Side-chain swaps in a minibinder against a peptidase M48 domain protein

The target is a peptidase M48 domain-containing protein from a Flavobacteriales bacterium.

Target sequence: MRLLEADGRLTHATRLLLGAASGVPDTLLALAQVRPKEQNWLRFPWYPTAQGGGAFVLGHRIYVHRRFLRPGDGRALLLMLAHEVGHLPHAAPFGFGAVGRARFVLWAAGHYLMSALRHGRHAHRRARIEQEAERGRWVLSKLIHDTPTDPPEQQLHTAETMRQWLLRHEASIRALHRAYPGWRA

Starting binder sequence: NMMIEMKKTAIEDLQESPIPEREKELAQKLIVHHRANIKFLQTGSPDDFADVIRAAKEANKVIQRLNS

Folding the sequences together gives this model.
Amino acid sequence: MRLLEADGRLTHATRLLLGAASGVPDTLLALAQVRPKEQNWLRFPWYPTAQGGGAFVLGHRIYVHRRFLRPGDGRALLLMLAHEVGHLPHAAPFGFGAVGRARFVLWAAGHYLMSALRHGRHAHRRARIEQEAERGRWVLSKLIHDTPTDPPEQQLHTAETMRQWLLRHEASIRALHRAYPGWRA
Amino acid sequence: NMMIEMKKTAIEDLQESPIPEREKELAQKLIVHHRANIKFLQTGSPDDFADVIRAAKEANKVIQRLNS
């Protein structure tokens, strides 16, 4: 399963799948660049089911812990990316230069503060911007669960095989977007 | 702490990237702000929180001037 080009951009098939799961426009997905970070912000060997902890977005860059870029961790990386690409629309208004990336972090702190005032210890998970981004991971996770004999990972060979898979599952994808529970006040 | 790592990465970006002349003052204020934020996240000190607020106000003043 090949998710990334050598330069860290998403393959076309990956953009098709993540675009369908997340609703993020392809113009943003085409700009995304995955980069490793060596920092030890992960606390446990298991990856949390929904709420980040292995990656973050700055502008068009998606920083992931190096362990998720190893061969054999493709599903974990795919699900992580399905969440993280959801932050590209949050970052885009600030621009993709270094100043824009730093301004995005300042702006995002306000959303996390407001969530803390409403949700206490659940602040990150309940932040509106995190709930908006989580749609992609939630939809993709459900698609994987619901397609045990036709999993989307097996269609990442080419853009054409992925397009055909998405056509076969179009109604299910739409239904999952309608069903996404999202953030609740 | 992921918030600390995000702020460190934003600082590194500012220090390693060419910055347009118009934005150099803002870049410096954002570095100061994110450094203060990292210190507060590490210490929890009310004095460090006051530094975060002061640095945020300075960055916002520059943003307002750039938008005028």

All structures and binding outcomes here are computed predictions, not measurements.

Round 1. S17N/E23D is made on the starting design, the first reference. Binder Ser17, in a loop, grazes target Ala98 and Arg101, while Glu23 in helix 2 rests on target Val99. Given these swaps, the model expects greatly diminished binding. No reliable bound arrangement emerges. The shorter aspartate may fall short of Val99, but its effect cannot be separated from that of Asn17.

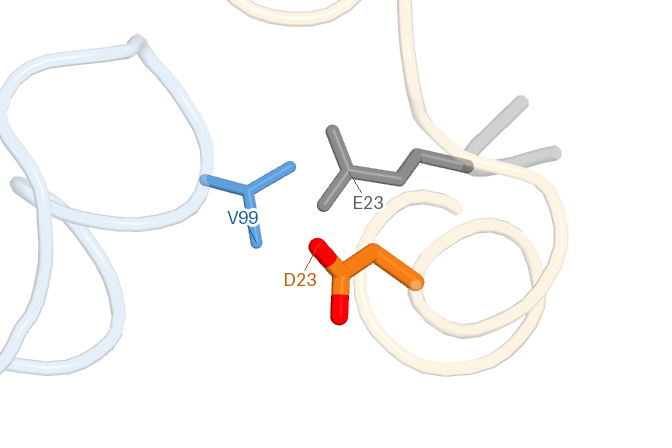
E23D beside target Val99, with the old side chain gray, the new one orange and target residues blue, as in all close-ups. In every panel, a dashed line is a polar contact in that particular model; some don't hold up in repeat predictions, and the text doesn't count them.

Round 2. E5Y/L30D changes binder Glu5, which lies in helix 1 against target Gln39, Trp41 and Phe56, and Leu30, which meets target Ala102 from helix 2. The pair is predicted to hurt binding badly. The variant cannot be placed with confidence. Burying a carboxylate where leucine sat is a plausible cost, though the bulky tyrosine may contribute.

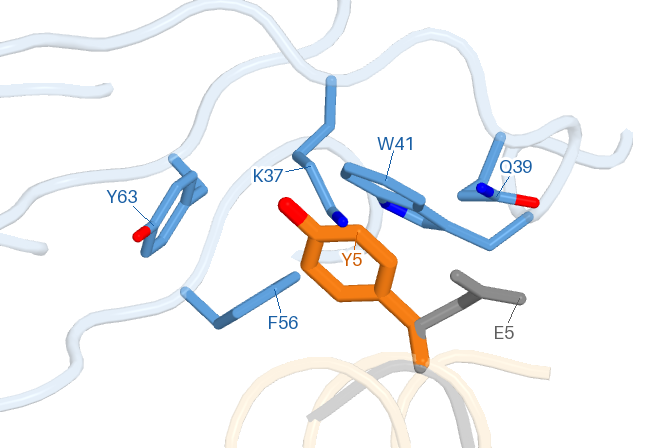
E5Y, laid onto the earlier design's pose, with target Lys37, Gln39, Trp41, Phe56 and Tyr63.

Round 3. L14R replaces a helix 1 leucine nestled against Ala98, Val99 and Ala102 on a target helix. If this swap goes ahead, the reference is expected to remain the better binder. The new contacts are uncertain, but these small nonpolar residues probably offer little to compensate for burying arginine's charge.

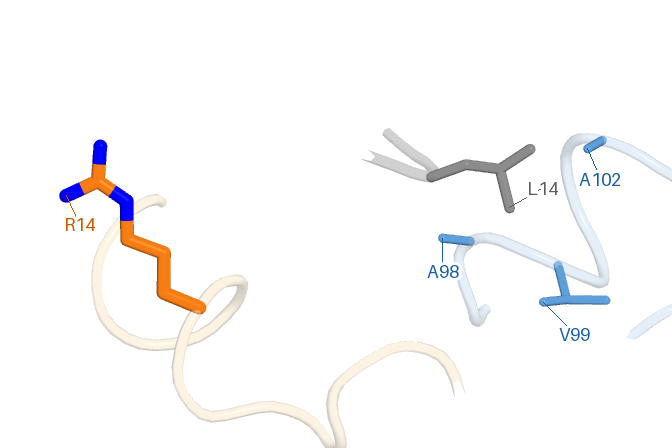
L14R, laid onto the earlier design's pose, with target Ala98, Val99 and Ala102.

Round 4. L14V/E23G alters the same leucine along with binder Glu23, both of which touch target Val99. Against this target, the variant is modelled as a far worse binder than the reference. It has no dependable pose. Both swaps may uncover Val99, and glycine could also loosen helix 2.

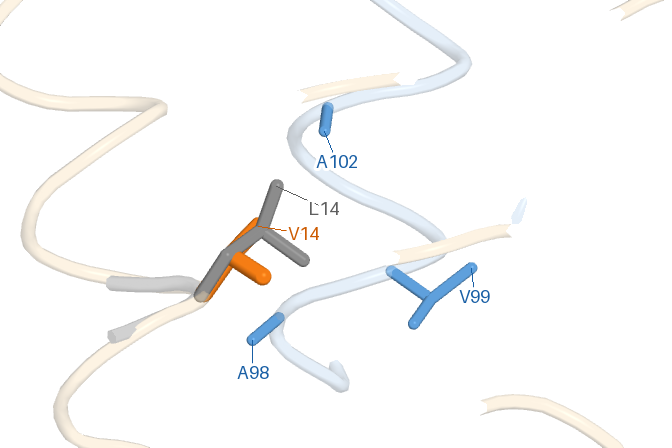
L14V, laid onto the earlier design's pose, with target Ala98, Val99 and Ala102.

Round 5. E5T/D13T exchanges two helix 1 acids. Binder Glu5 contacts target Gln39, Trp41 and Phe56, while Asp13 touches target Ala98 and forms salt bridges with Arg61 and Arg101. Given both swaps, expected binding is much weaker. The binder's placement is unresolved. Neutral threonine cannot supply those salt bridges, a likely cost, although neither swap is tested alone.

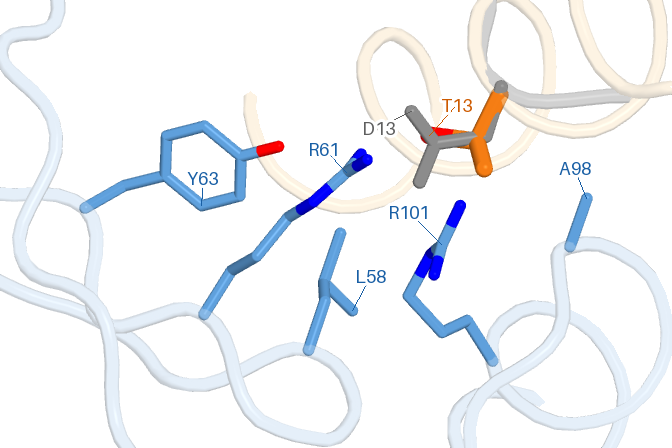
D13T, laid onto the earlier design's pose, with target Leu58, Arg61, Tyr63, Ala98 and Arg101.

Round 6. Consider H33A, at a helix 2 histidine that leans on target Leu106. It helps predicted binding, and the variant becomes the reference. Ala33 still touches Leu106. Binder Met6 gains contact with target Val105, and binder Leu30 and Ile63 reach target Arg103, while Asp13 loses its packing against target Arg101. Removing the rigid, polar ring may let the binder settle better against the target helix.

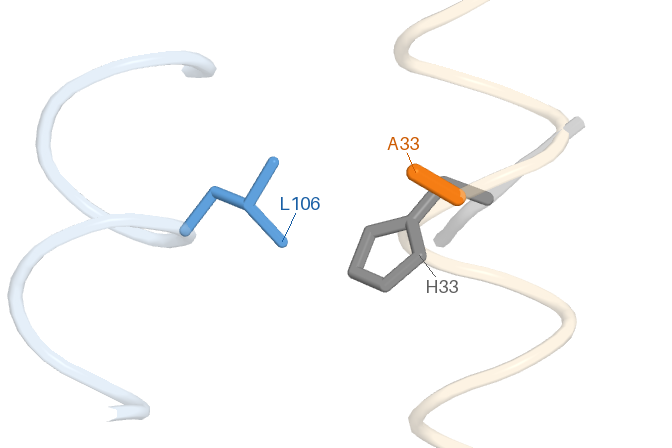
H33A beside target Leu106.

Round 7. M2Y/E12A involves binder Met2, which lies against target Gly53 and Phe56, and Glu12, which forms a salt bridge with target Lys37. If these swaps go ahead, the reference is predicted to be the better binder by far. No trustworthy pose results. Alanine cannot keep the salt bridge, and tyrosine may fit less easily than flexible methionine; either could matter.

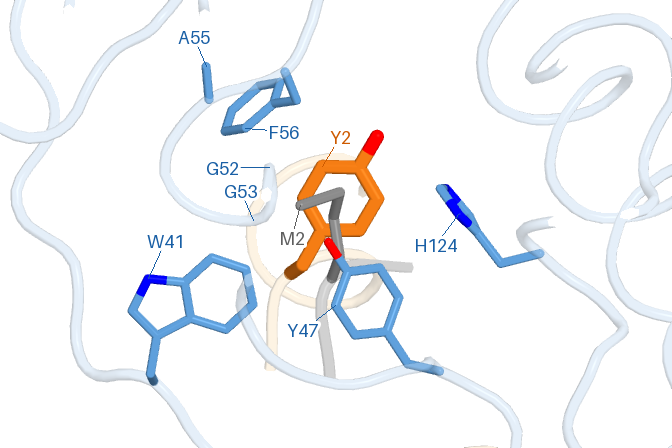
M2Y with target Trp41, Tyr47, Gly52, Gly53, Ala55, Phe56 and His124.

Round 8. I63F changes a helix 3 isoleucine that touches target Arg103. For this target, the variant is computed to be about as good a binder as the reference, and it is not kept. Phe63 contacts the same arginine, suggesting that either nonpolar side chain serves and the ring adds little.

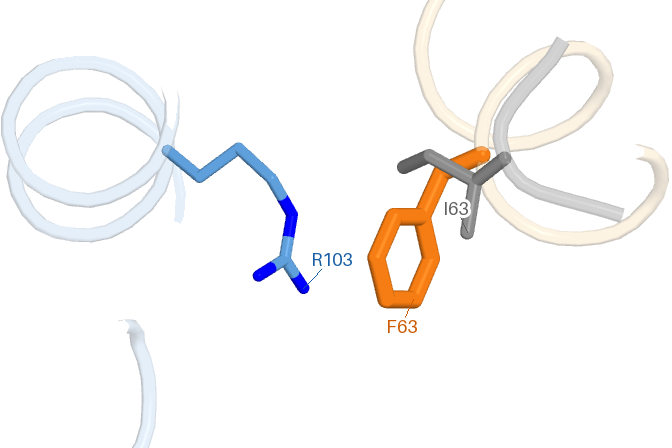
I63F beside target Arg103.

Round 9. K8R/H34L pairs binder Lys8, which has no lasting target contact, with His34, which hydrogen-bonds to the backbone of target Ala102 and touches Val105 and Leu106. Given these swaps, the model expects improved binding, and both join H33A in the reference. Arg8 also lacks a steady partner, while Leu34 gives up the hydrogen bond but keeps both nonpolar contacts. Binder Phe49 gains target Leu113, as binder Met3 leaves target Ala109 and Ile63 leaves target Arg103. Leucine plausibly suits this hydrophobic patch better, but the gain belongs to the pair.

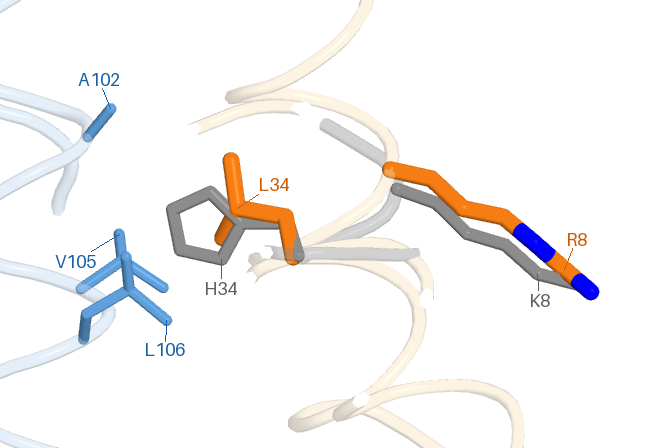
H34L and K8R, with target Ala102, Val105 and Leu106.

Round 10. Next comes L26W, at a helix 2 leucine resting on target Val99. It sharply hurts predicted binding. Trp26 touches Val99 and Arg103, and binder Lys7 reaches target Val105, but binder Ile19 and Glu23 both lose Val99. The large indole seems to gain contact by displacing its neighbours.

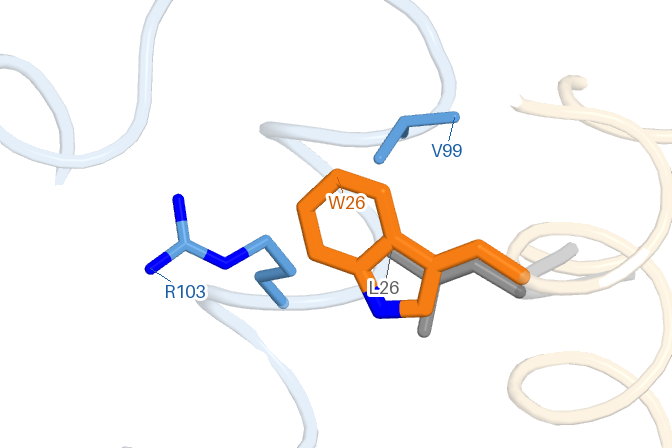
L26W with target Val99 and Arg103.

Round 11. T9L/L30N changes binder Thr9, set against target strand residues Phe56, Leu58 and Tyr63, and Leu30, now against target Val99, Ala102 and Arg103. If both go ahead, the reference is expected to bind far better. Leu9 retains only Phe56, and Asn30 meets Ala102 and Leu106. Binder Glu12 loses its salt bridge to target Lys37, Glu5 loses target Phe56, and Leu34 loses target Val105. Extra bulk on the strands and a polar amide on the helix may each disturb the fit.

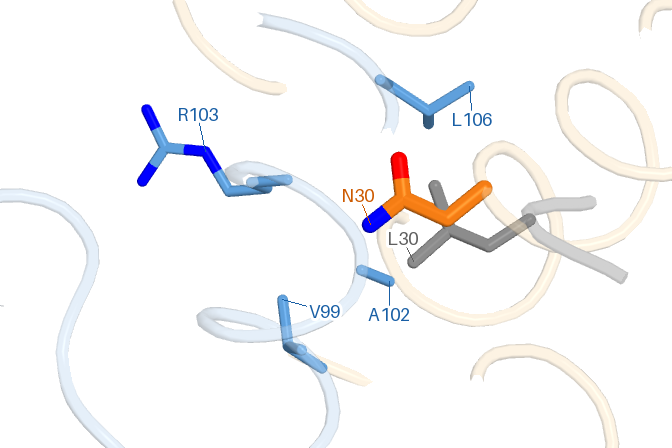
L30N with target Val99, Ala102, Arg103 and Leu106.

Round 12. A33E/N37L alters binder Ala33, on target Leu106, and Asn37, which only skims target Leu106 and Ala109. As a binder of the target, the variant is modelled as roughly equal to the reference, which stays. Glu33 keeps Leu106 and Leu37 remains marginal. Binder Lys7 and Asp13 gain target Val105 and Leu58, respectively, while binder Leu30, Leu34 and Phe49 lose target Ala102, Val105 and Leu113. These shifts may cancel. Position 33 apparently need not be tiny, at least alongside Leu37.

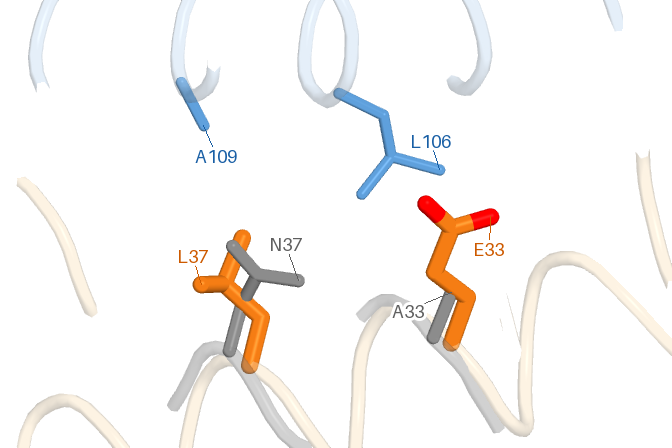
A33E and N37L, with target Leu106 and Ala109.

Round 13. L14A puts a methyl group where binder Leu14 covers target Ala98, Val99 and Ala102. Given this swap, the model expects diminished binding. Ala14 just brushes Ala98, and binder Leu30 picks up target Leu106. Alanine suits a helix but is probably too short to cover this patch.

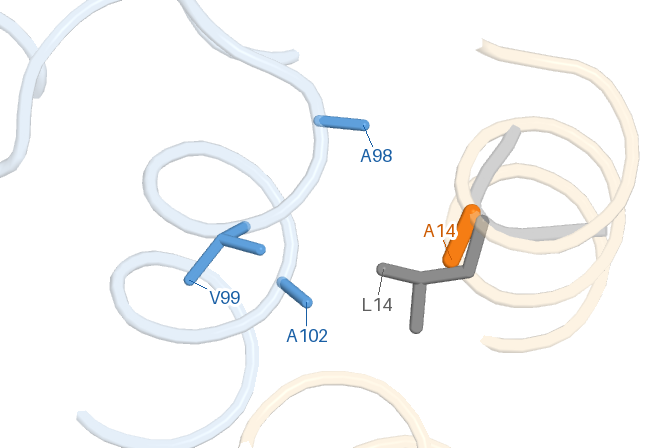
L14A with target Ala98, Val99 and Ala102.

Round 14. Take L14S, at the same binder leucine over target Ala98, Val99 and Ala102. It hurts computed binding severely. Ser14 only grazes Ala98 and Ala102. Binder Ala10 and Asp13 gain target Leu58, and Ser17 hydrogen-bonds to target Arg101, but Asp13 loses target Ala98 and Ile19 loses target Val99. Serine likely compounds the loss of bulk by placing a hydroxyl at a nonpolar surface.

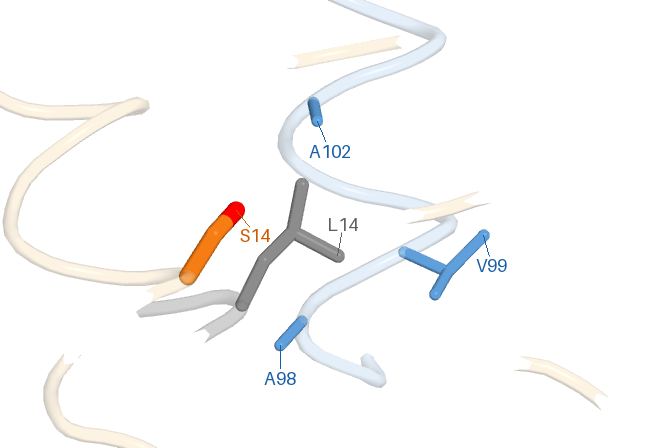
L14S with target Ala98, Val99 and Ala102.

Round 15. T9I replaces binder Thr9, on target Phe56, Leu58 and Tyr63, with another beta-branched residue. If it goes ahead, the reference is predicted to remain the better binder. Ile9 keeps those contacts, yet the salt bridge from binder Glu12 to target Lys37 disappears, as it does in the Leu9 variant. A larger, wholly nonpolar side chain may disturb the surroundings of Lys37.

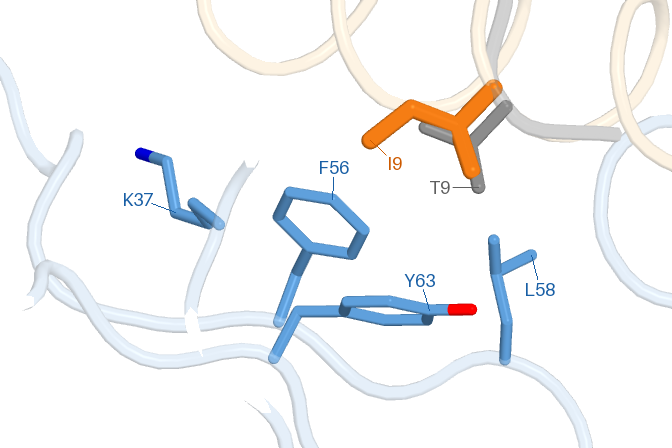
T9I with target Lys37, Phe56, Leu58 and Tyr63.

The best design is the reference from round 9, carrying K8R/H33A/H34L. It is predicted to bind far better than the start, with moderate confidence in the modelled interface.

Final binder sequence: NMMIEMKRTAIEDLQESPIPEREKELAQKLIVALRANIKFLQTGSPDDFADVIRAAKEANKVIQRLNS

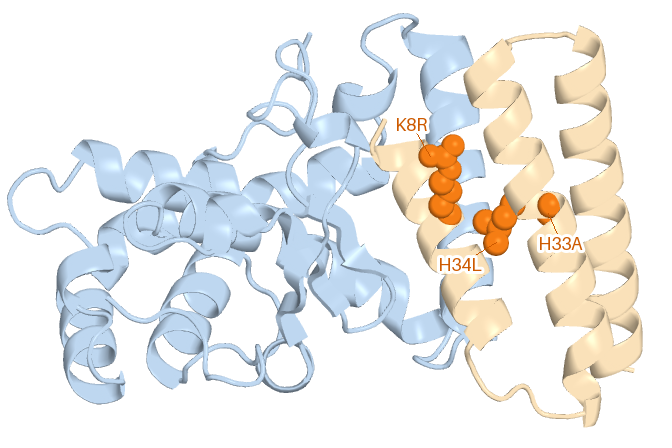
The final complex, with the target pale blue, the binder pale orange and side chains that differ from the start as orange spheres.

The predictions favor a binder that covers the target helix from Ala98 to Leu106 with medium-sized aliphatic side chains, here leucines at binder positions 14, 26, 30 and 34. The evidence is clearest at 14, where small, polar and charged replacements all weaken predicted binding. Tryptophan is disfavored at 26, as are aspartate and asparagine at 30, although those two appear only in paired swaps. Beside target Leu106, alanine is favored over histidine at 33, while the support for Leu34 is shared with Arg8.

Along binder helix 1, the predictions favor keeping Met2, Glu5 and a compact Thr9 around target Phe56, with acids at 12 and 13 to pair with target Lys37, Arg61 and Arg101. Of these positions, only 9 is tested alone. Adding hydrophobic bulk at binder 37 or 63 brings no evident gain in the variants tried. The swaps to avoid are those that uncover target Val99 or break the salt bridges, even when they create contacts elsewhere.